Mutating a minibinder against a Caudoviricetes phosphatase

Target, a phosphatase from unclassified Caudoviricetes: MGSTVRLYQDIDCCLNASHNARAWRREGDDVNAGYCRGFASPRHDDNGAYVSDEDGYRKRPSFRMEWNERLIEALNELPVELVWTTTWREDARQVGTLMGVTLEPQRVLHPISGVTEFPSIDWKWAAIIQEQELDPSPFIAVDDEWDGVTRYKRDAIKALGGLLISPDPNLGMTPADIEKMKAYIAEHG

Starting binder: MTLAERYKARAEYYYDNGQDREARAALREQERYLADPEQAAEFTESEKRQLRFMIRILFQLLAR

In silico complex, binder last:
Amino acid sequence: MGSTVRLYQDIDCCLNASHNARAWRREGDDVNAGYCRGFASPRHDDNGAYVSDEDGYRKRPSFRMEWNERLIEALNELPVELVWTTTWREDARQVGTLMGVTLEPQRVLHPISGVTEFPSIDWKWAAIIQEQELDPSPFIAVDDEWDGVTRYKRDAIKALGGLLISPDPNLGMTPADIEKMKAYIAEHG
Amino acid sequence: MTLAERYKARAEYYYDNGQDREARAALREQERYLADPEQAAEFTESEKRQLRFMIRILFQLLAR
């Protein structure tokens, strides 16, 4: 077995997706097969700034989270190093716990500058590129926005040997996405 | 559309269309612009970081 595949994983529209049961139910299943819901309350805003209790108890919104337990089970079986790559930032670990993610380690990737002046997908792209230049590995990057970036950004990821997965934001990651990831892991892991 | 956005769009366009010579020329022009303090002052620090990152990556891709 070669180097451990690194998984750069987004939460929203990848794991957290309102119509996820459509992707994961089988013949004869209930329409809500595997569907779960819960709530998460971030301590950081989209720019990574801490929202302290002194700035206002009302500044910590509670977000409805919707995931599929069959997806999480499939994710947990992958032999990968999980790197949260998400605007949830450090709060990603709390969301992972809520959803039942058991992969280790659960590292968190941050923007290069410590500021999210780049559009969200662009800071993720730049941070992945920088990490891979410094510490290369086989890797998968999952974000529903990958299909919408300019071609050179996708080409840069592919030139580094990475696999891009761009889920439908309404469904999140599907069984087909998991099969692509497994194939990549078998080829490179 | 900001000046930074126009520079990014131009280099991306040439790259996306396989116009490697034109892409390189656009990137070199952007490098010269950013190297001149008076011209570089037209960009925010964030815009300069974005442009420099793009320039580096596109040159790497074109060198393949």

The target site includes a loop spanning Ile112 to Pro119, a helix bearing Trp125, Ala126, Ile129 and Glu133, and a mostly helical stretch from Thr150 to Ala159. The 64-residue binder meets it with helices 1 and 4. Below, residues numbered above 100 are the target's, and the rest are the binder's.

All structures and binding outcomes here are computer predictions, not measurements. Each candidate is made from, and compared with, the incumbent, the best design so far.

1. Problem. On helix 4, Arg49 grazes Ser113 and Gln60 grazes Glu133. What do Arg49Ala and Gln60Lys do?
Solution. They are expected to enhance affinity, and this candidate becomes the incumbent. Lys60 forms a salt bridge with Glu133, Ala49 brushes Gly114 and Val115, and Leu61 gains Ala156 while Arg64 loses Ala159. The charge pairing may help, but neither mutation is tested alone.

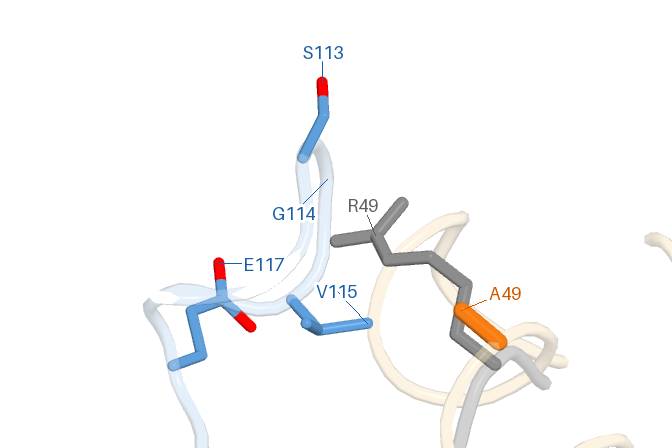
Arg49Ala near Ser113, Gly114 and Val115, with the old side chain gray, the new one orange and target residues blue. The close-ups each come from a single predicted structure, whose polar contacts are dashed; the text goes by what most predictions agree on, which may be fewer bonds.

2. Problem. Glu12, on helix 1, rests against Thr150 and Tyr152, and Ile57, on helix 4, against Trp125 and Tyr152. How do Glu12Pro and Ile57Ala fare?
Solution. Reduced affinity is expected. Pro12 keeps only Tyr152, and Ala57 only Trp125. Alanine is probably too short to span both rings, and proline may strain its helix.

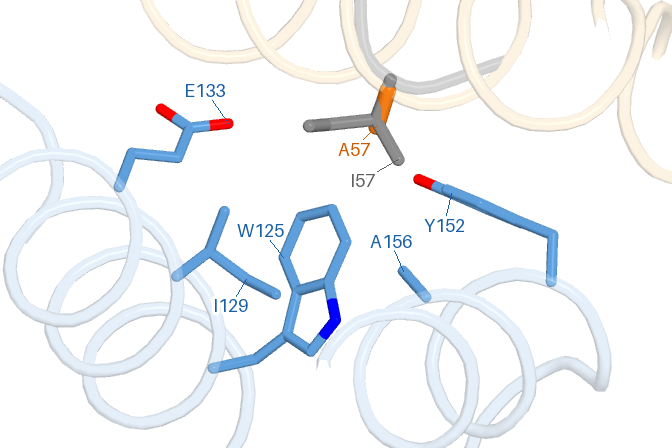
Ile57Ala beside Trp125 and Tyr152.

3. Problem. Ile57 contacts the rings of Trp125 and Tyr152. What happens when Ile57Tyr adds another ring?
Solution. The mutation is expected to reduce affinity greatly. No reliable binding arrangement emerges, suggesting that tyrosine is too bulky or polar for this space.

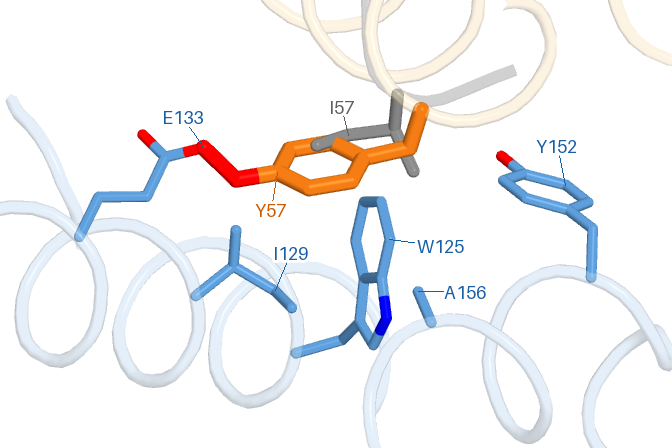
Ile57Tyr with Trp125, Ile129 and Tyr152.

4. Problem. Glu12 touches Thr150 and Tyr152, Ala49 brushes Gly114 and Val115, and Leu61, on helix 4, meets Tyr152, Asp155 and Ala156. What follows from Glu12Thr, Ala49Met and Leu61Ile?
Solution. Expected affinity falls sharply. Met49 lies against Gly114 and Val115, and Ile61 keeps leucine's partners, but Thr12 loses Thr150, Phe53 loses Ile112 and Ile57 loses Tyr152. Loosened central packing may outweigh the added loop contact.

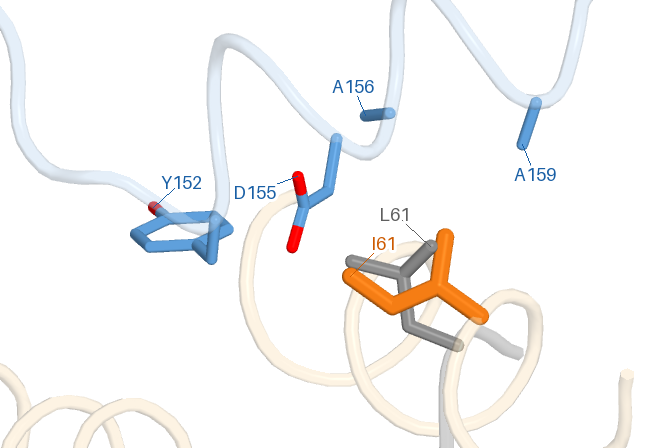
Leu61Ile beside Tyr152, Asp155 and Ala156.

5. Problem. On helix 1, Tyr15 leans on Tyr152 and hydrogen-bonds to Asp155, and Asp16 makes a backbone hydrogen bond to Arg151. Leu61 also touches Tyr152 and Asp155. What of Tyr15Ala, Asp16Arg and Leu61Tyr?
Solution. Together they are expected to reduce affinity severely, and the binder cannot be placed with confidence. Losing Tyr15's ring, repelling Arg151 or crowding position 61 could each contribute.

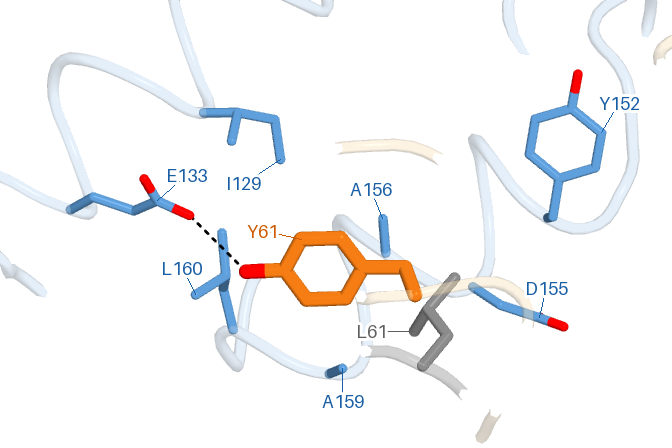
Leu61Tyr with Tyr152, Asp155 and Ala159.

6. Problem. Leu58, on helix 4, sits against Tyr152. How does Leu58Tyr compare?
Solution. It is expected to enhance affinity and is carried forward. Tyr58 keeps Tyr152 and Arg64 regains Ala159, although Glu12 leaves Tyr152 and Leu61 leaves Ala156. A broad aromatic ring plausibly suits the target's tyrosine better than leucine does.

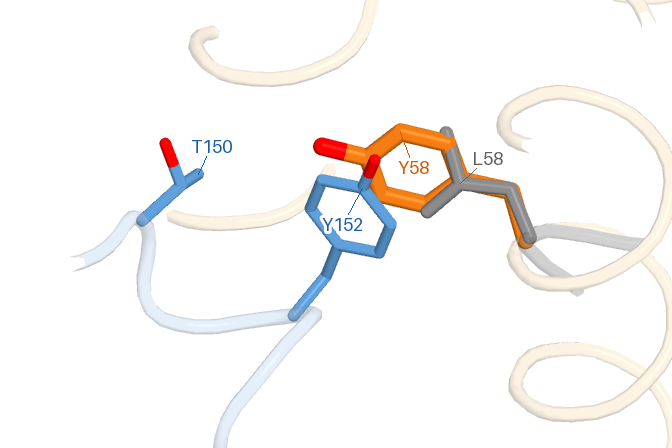
Leu58Tyr beside Thr150 and Tyr152.

7. Problem. Gln19, in a loop, has no lasting target contact, and Ala49 now skims Gly114 and Phe118. What do Gln19Glu and Ala49Gly bring?
Solution. The pair is expected to reduce affinity. Neither new residue holds onto the target, and a salt bridge that the incumbent makes between Asp16 and Arg151 disappears. That loss may matter, but its cause is unclear.

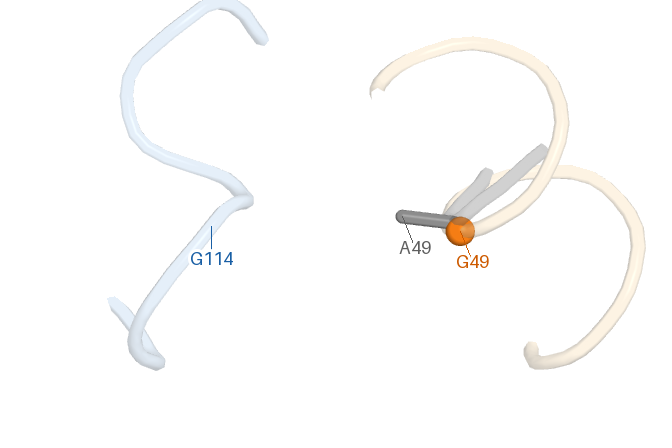
Ala49Gly near Gly114.

8. Problem. Glu12 contacts Thr150, while Phe53, on helix 4, nestles among Ile112, Trp125, Ala126 and Ile129. What is the effect of Glu12Thr with Phe53Ile?
Solution. A large reduction in affinity is expected, with no dependable pose. Isoleucine probably cannot fill this hydrophobic pocket as the ring does, though Thr12 may share the blame.

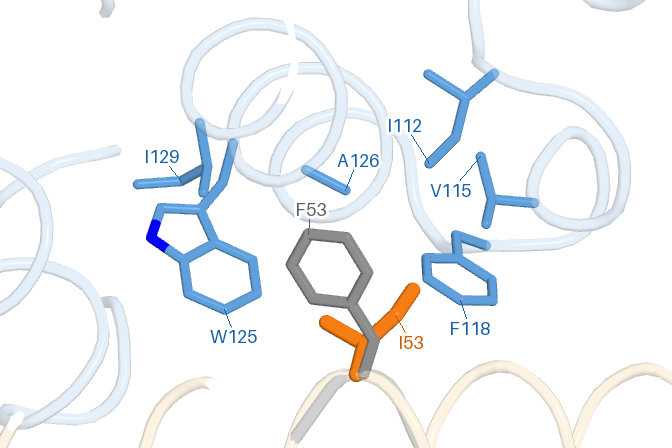
Phe53Ile overlaid on the incumbent's pose, among Ile112, Trp125, Ala126 and Ile129.

9. Problem. Arg56, on helix 4, forms a salt bridge with Glu133, and the terminal Arg64 rests on Ala159. How do Arg56Glu and Arg64Ala perform?
Solution. They are expected to reduce affinity steeply, and the modelled complex is uncertain. The likelier cause is the charge reversal, which would set one carboxylate against another, but it is not tested separately.

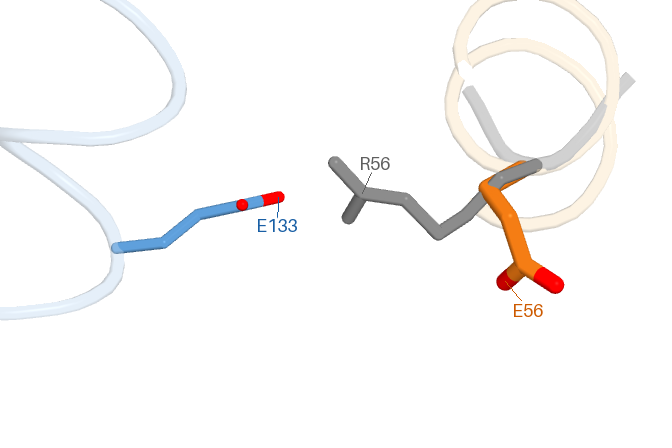
Arg56Glu overlaid on the incumbent's pose, near Glu133.

10. Problem. Arg64 lies against Ala159 from just beyond helix 4. What does Arg64Gln alone do?
Solution. Predicted affinity is about unchanged, so the incumbent stays. Gln64 only grazes Ala159, which suggests that this edge contact contributes little.

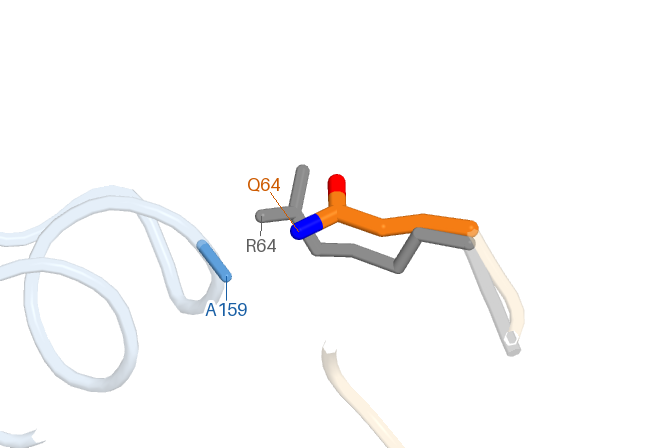
Arg64Gln beside Ala159.

11. Problem. Gln50, on helix 4, lies against Phe118. What comes of Gln50Trp?
Solution. It is expected to reduce affinity substantially. Trp50 leaves Phe118 for Val115, Asp122 and Trp125. Despite reaching more neighbours, the large ring may spoil the fit against the loop.

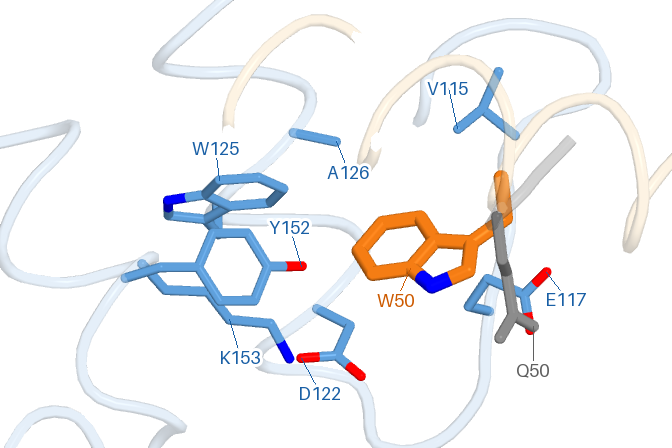
Gln50Trp with Val115, Asp122 and Trp125.

12. Problem. Tyr15 touches Tyr152 and Asp155, hydrogen-bonding to the latter. How does Tyr15Ile fare?
Solution. Much lower affinity is expected, and no convincing pose is found. This lone mutation points to Tyr15 as an anchor, probably through its ring and hydroxyl, both of which isoleucine lacks.

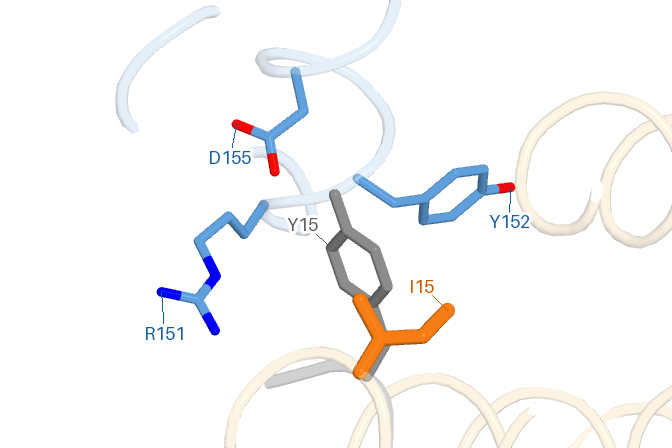
Tyr15Ile overlaid on the incumbent's pose, with Arg151, Tyr152 and Asp155.

13. Problem. Gln50 contacts Phe118, and Lys60 pairs with Glu133. What results from Gln50Glu and Lys60Gln?
Solution. Expected affinity stays roughly level, and the incumbent is kept. Glu50 retains Phe118 but sits near the like-charged Asp122, Gln60 scarcely reaches Glu133, and Asp16's salt bridge to Arg151 is lost. Unless the mutations offset each other, neither bridge appears essential.

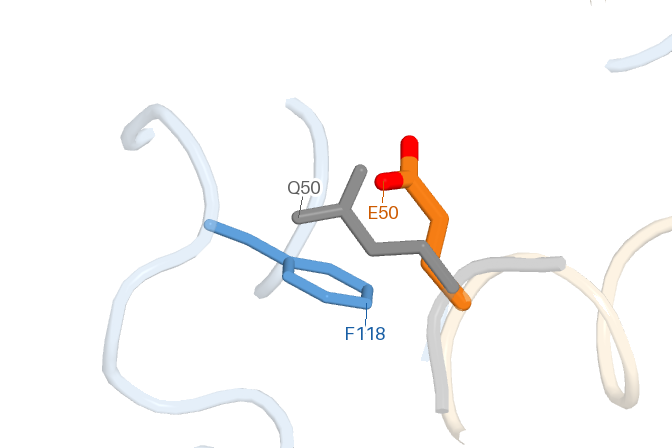
Gln50Glu beside Phe118.

14. Problem. Met54, on helix 4, presses against Tyr152. What does Met54Trp do?
Solution. The change is expected to reduce affinity greatly, leaving the binder without a trustworthy placement. A rigid indole probably cannot fit where flexible methionine does.

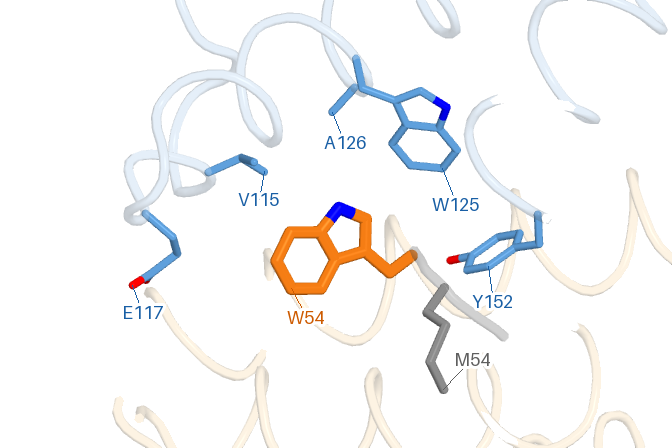
Met54Trp with Trp125 and Tyr152.

15. Problem. Arg10, on helix 1, and Arg52, on helix 4, make no persistent target contact, while Ala49 skims Gly114 and Phe118. What about Arg10Glu, Ala49Gly and Arg52Glu?
Solution. Enhanced affinity is expected, making this the incumbent. Neither glutamate engages the target and Gly49 brushes Thr116, but Gln50 gains a hydrogen bond to the Glu117 backbone and Phe53 gains Phe118. Helix 4 may sit better against the loop. No single mutation can be credited, and Ala49Gly also appears in the unfavorable candidate 7.

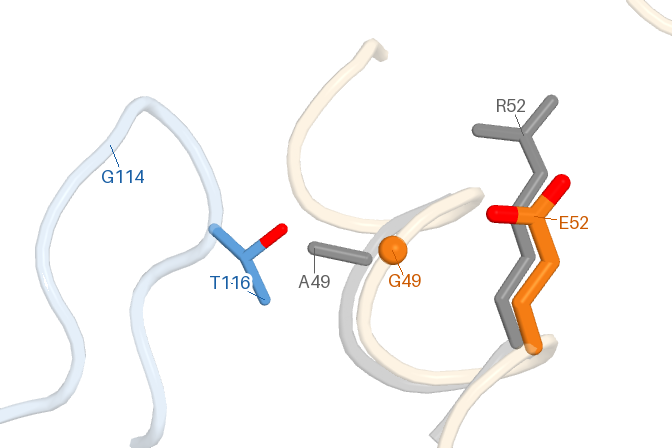
Ala49Gly and Arg52Glu with Gly114 and Thr116.

16. Problem. Asp16 holds Arg151 through packing, a backbone hydrogen bond and a salt bridge. Arg6, on helix 1, and Gln30, on helix 2, have no regular target partners. How do Arg6Glu, Asp16Asn and Gln30Met compare?
Solution. They are expected to reduce affinity sharply. Asn16 keeps the packing and hydrogen bond but loses the bridge. The binder shifts, separating Glu45 from Val115 and breaking the bonds from Ser46 and Gln50 to the Glu117 backbone. Since candidate 13 tolerates losing the bridge, the shift may matter more.

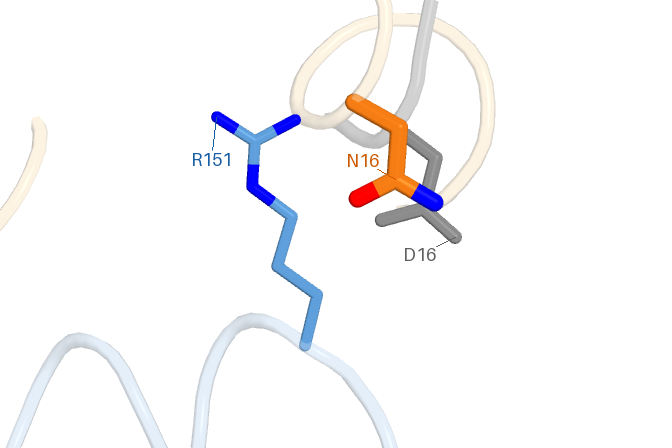
Asp16Asn beside Arg151.

17. Problem. Tyr15 now contacts Arg151, Tyr152 and Asp155, and Ser46, on helix 4, hydrogen-bonds to the Glu117 backbone. What follows from Tyr15Val and Ser46Asn?
Solution. Predicted affinity drops heavily, with no credible pose. Losing the tyrosine could suffice, judging by candidate 12, so the effect of Asn46 is unknown.

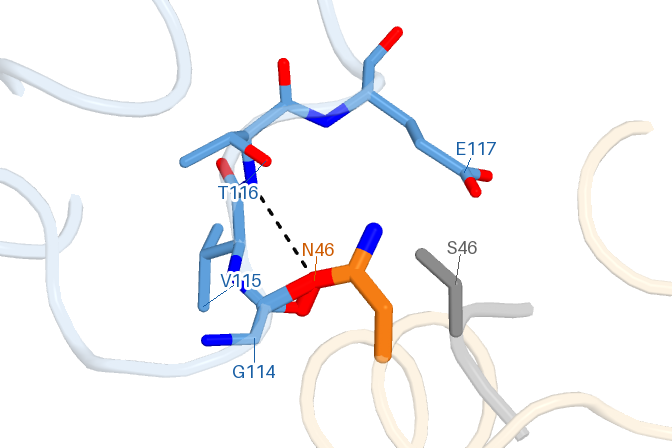
Ser46Asn near Val115, Thr116 and Glu117.

18. Problem. Ser46 and Gln50 both bond to the Glu117 backbone, and Gln50 also touches Phe118. What do Ser46Gln and Gln50Arg do?
Solution. The pair is expected to reduce affinity greatly, and no reliable complex emerges. The longer side chains may be unable to keep these close bonds to the loop.

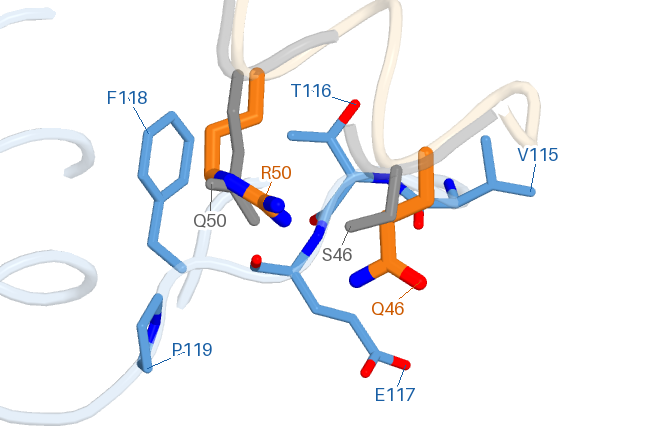
Gln50Arg and Ser46Gln overlaid on the incumbent's pose, with Glu117 and Phe118.

The best design overall is candidate 15: MTLAERYKAEAEYYYDNGQDREARAALREQERYLADPEQAAEFTESEKGQLEFMIRIYFKLLAR

It carries Arg10Glu, Arg49Gly, Arg52Glu, Leu58Tyr and Gln60Lys. Its interface is modelled with confidence, and its expected affinity is far above that of the starting binder.

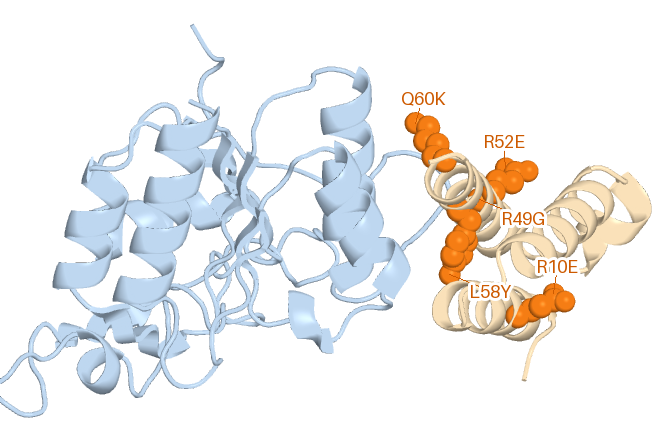
The final complex, with the target pale blue, the binder pale orange and side chains that differ from the start as orange spheres.

The predictions favor a closely fitted hydrophobic face on helix 4: Phe53 in the pocket around Trp125, Ile57 spanning Trp125 and Tyr152, and Met54, Tyr58 and Leu61 against Tyr152. On helix 1, they favor tyrosine at 15, bonded to Asp155. Around this core, the preferred design has small, polar Ser46 and medium-sized Gln50 at the Glu117 backbone, acidic Asp16 at Arg151, and basic Arg56 and Lys60 at Glu133. Positions 60 and 64 appear tolerant, and the evidence for 16, 46, 53, 56, 60 and 61 comes only from combined mutations.

The predictions disfavor large rings at 50, 54 and 57, aliphatic replacements for Tyr15 and, less certainly, like charges facing Glu133 or Arg151. Of the new aromatic rings tried, only the tyrosine at 58 is expected to enhance affinity.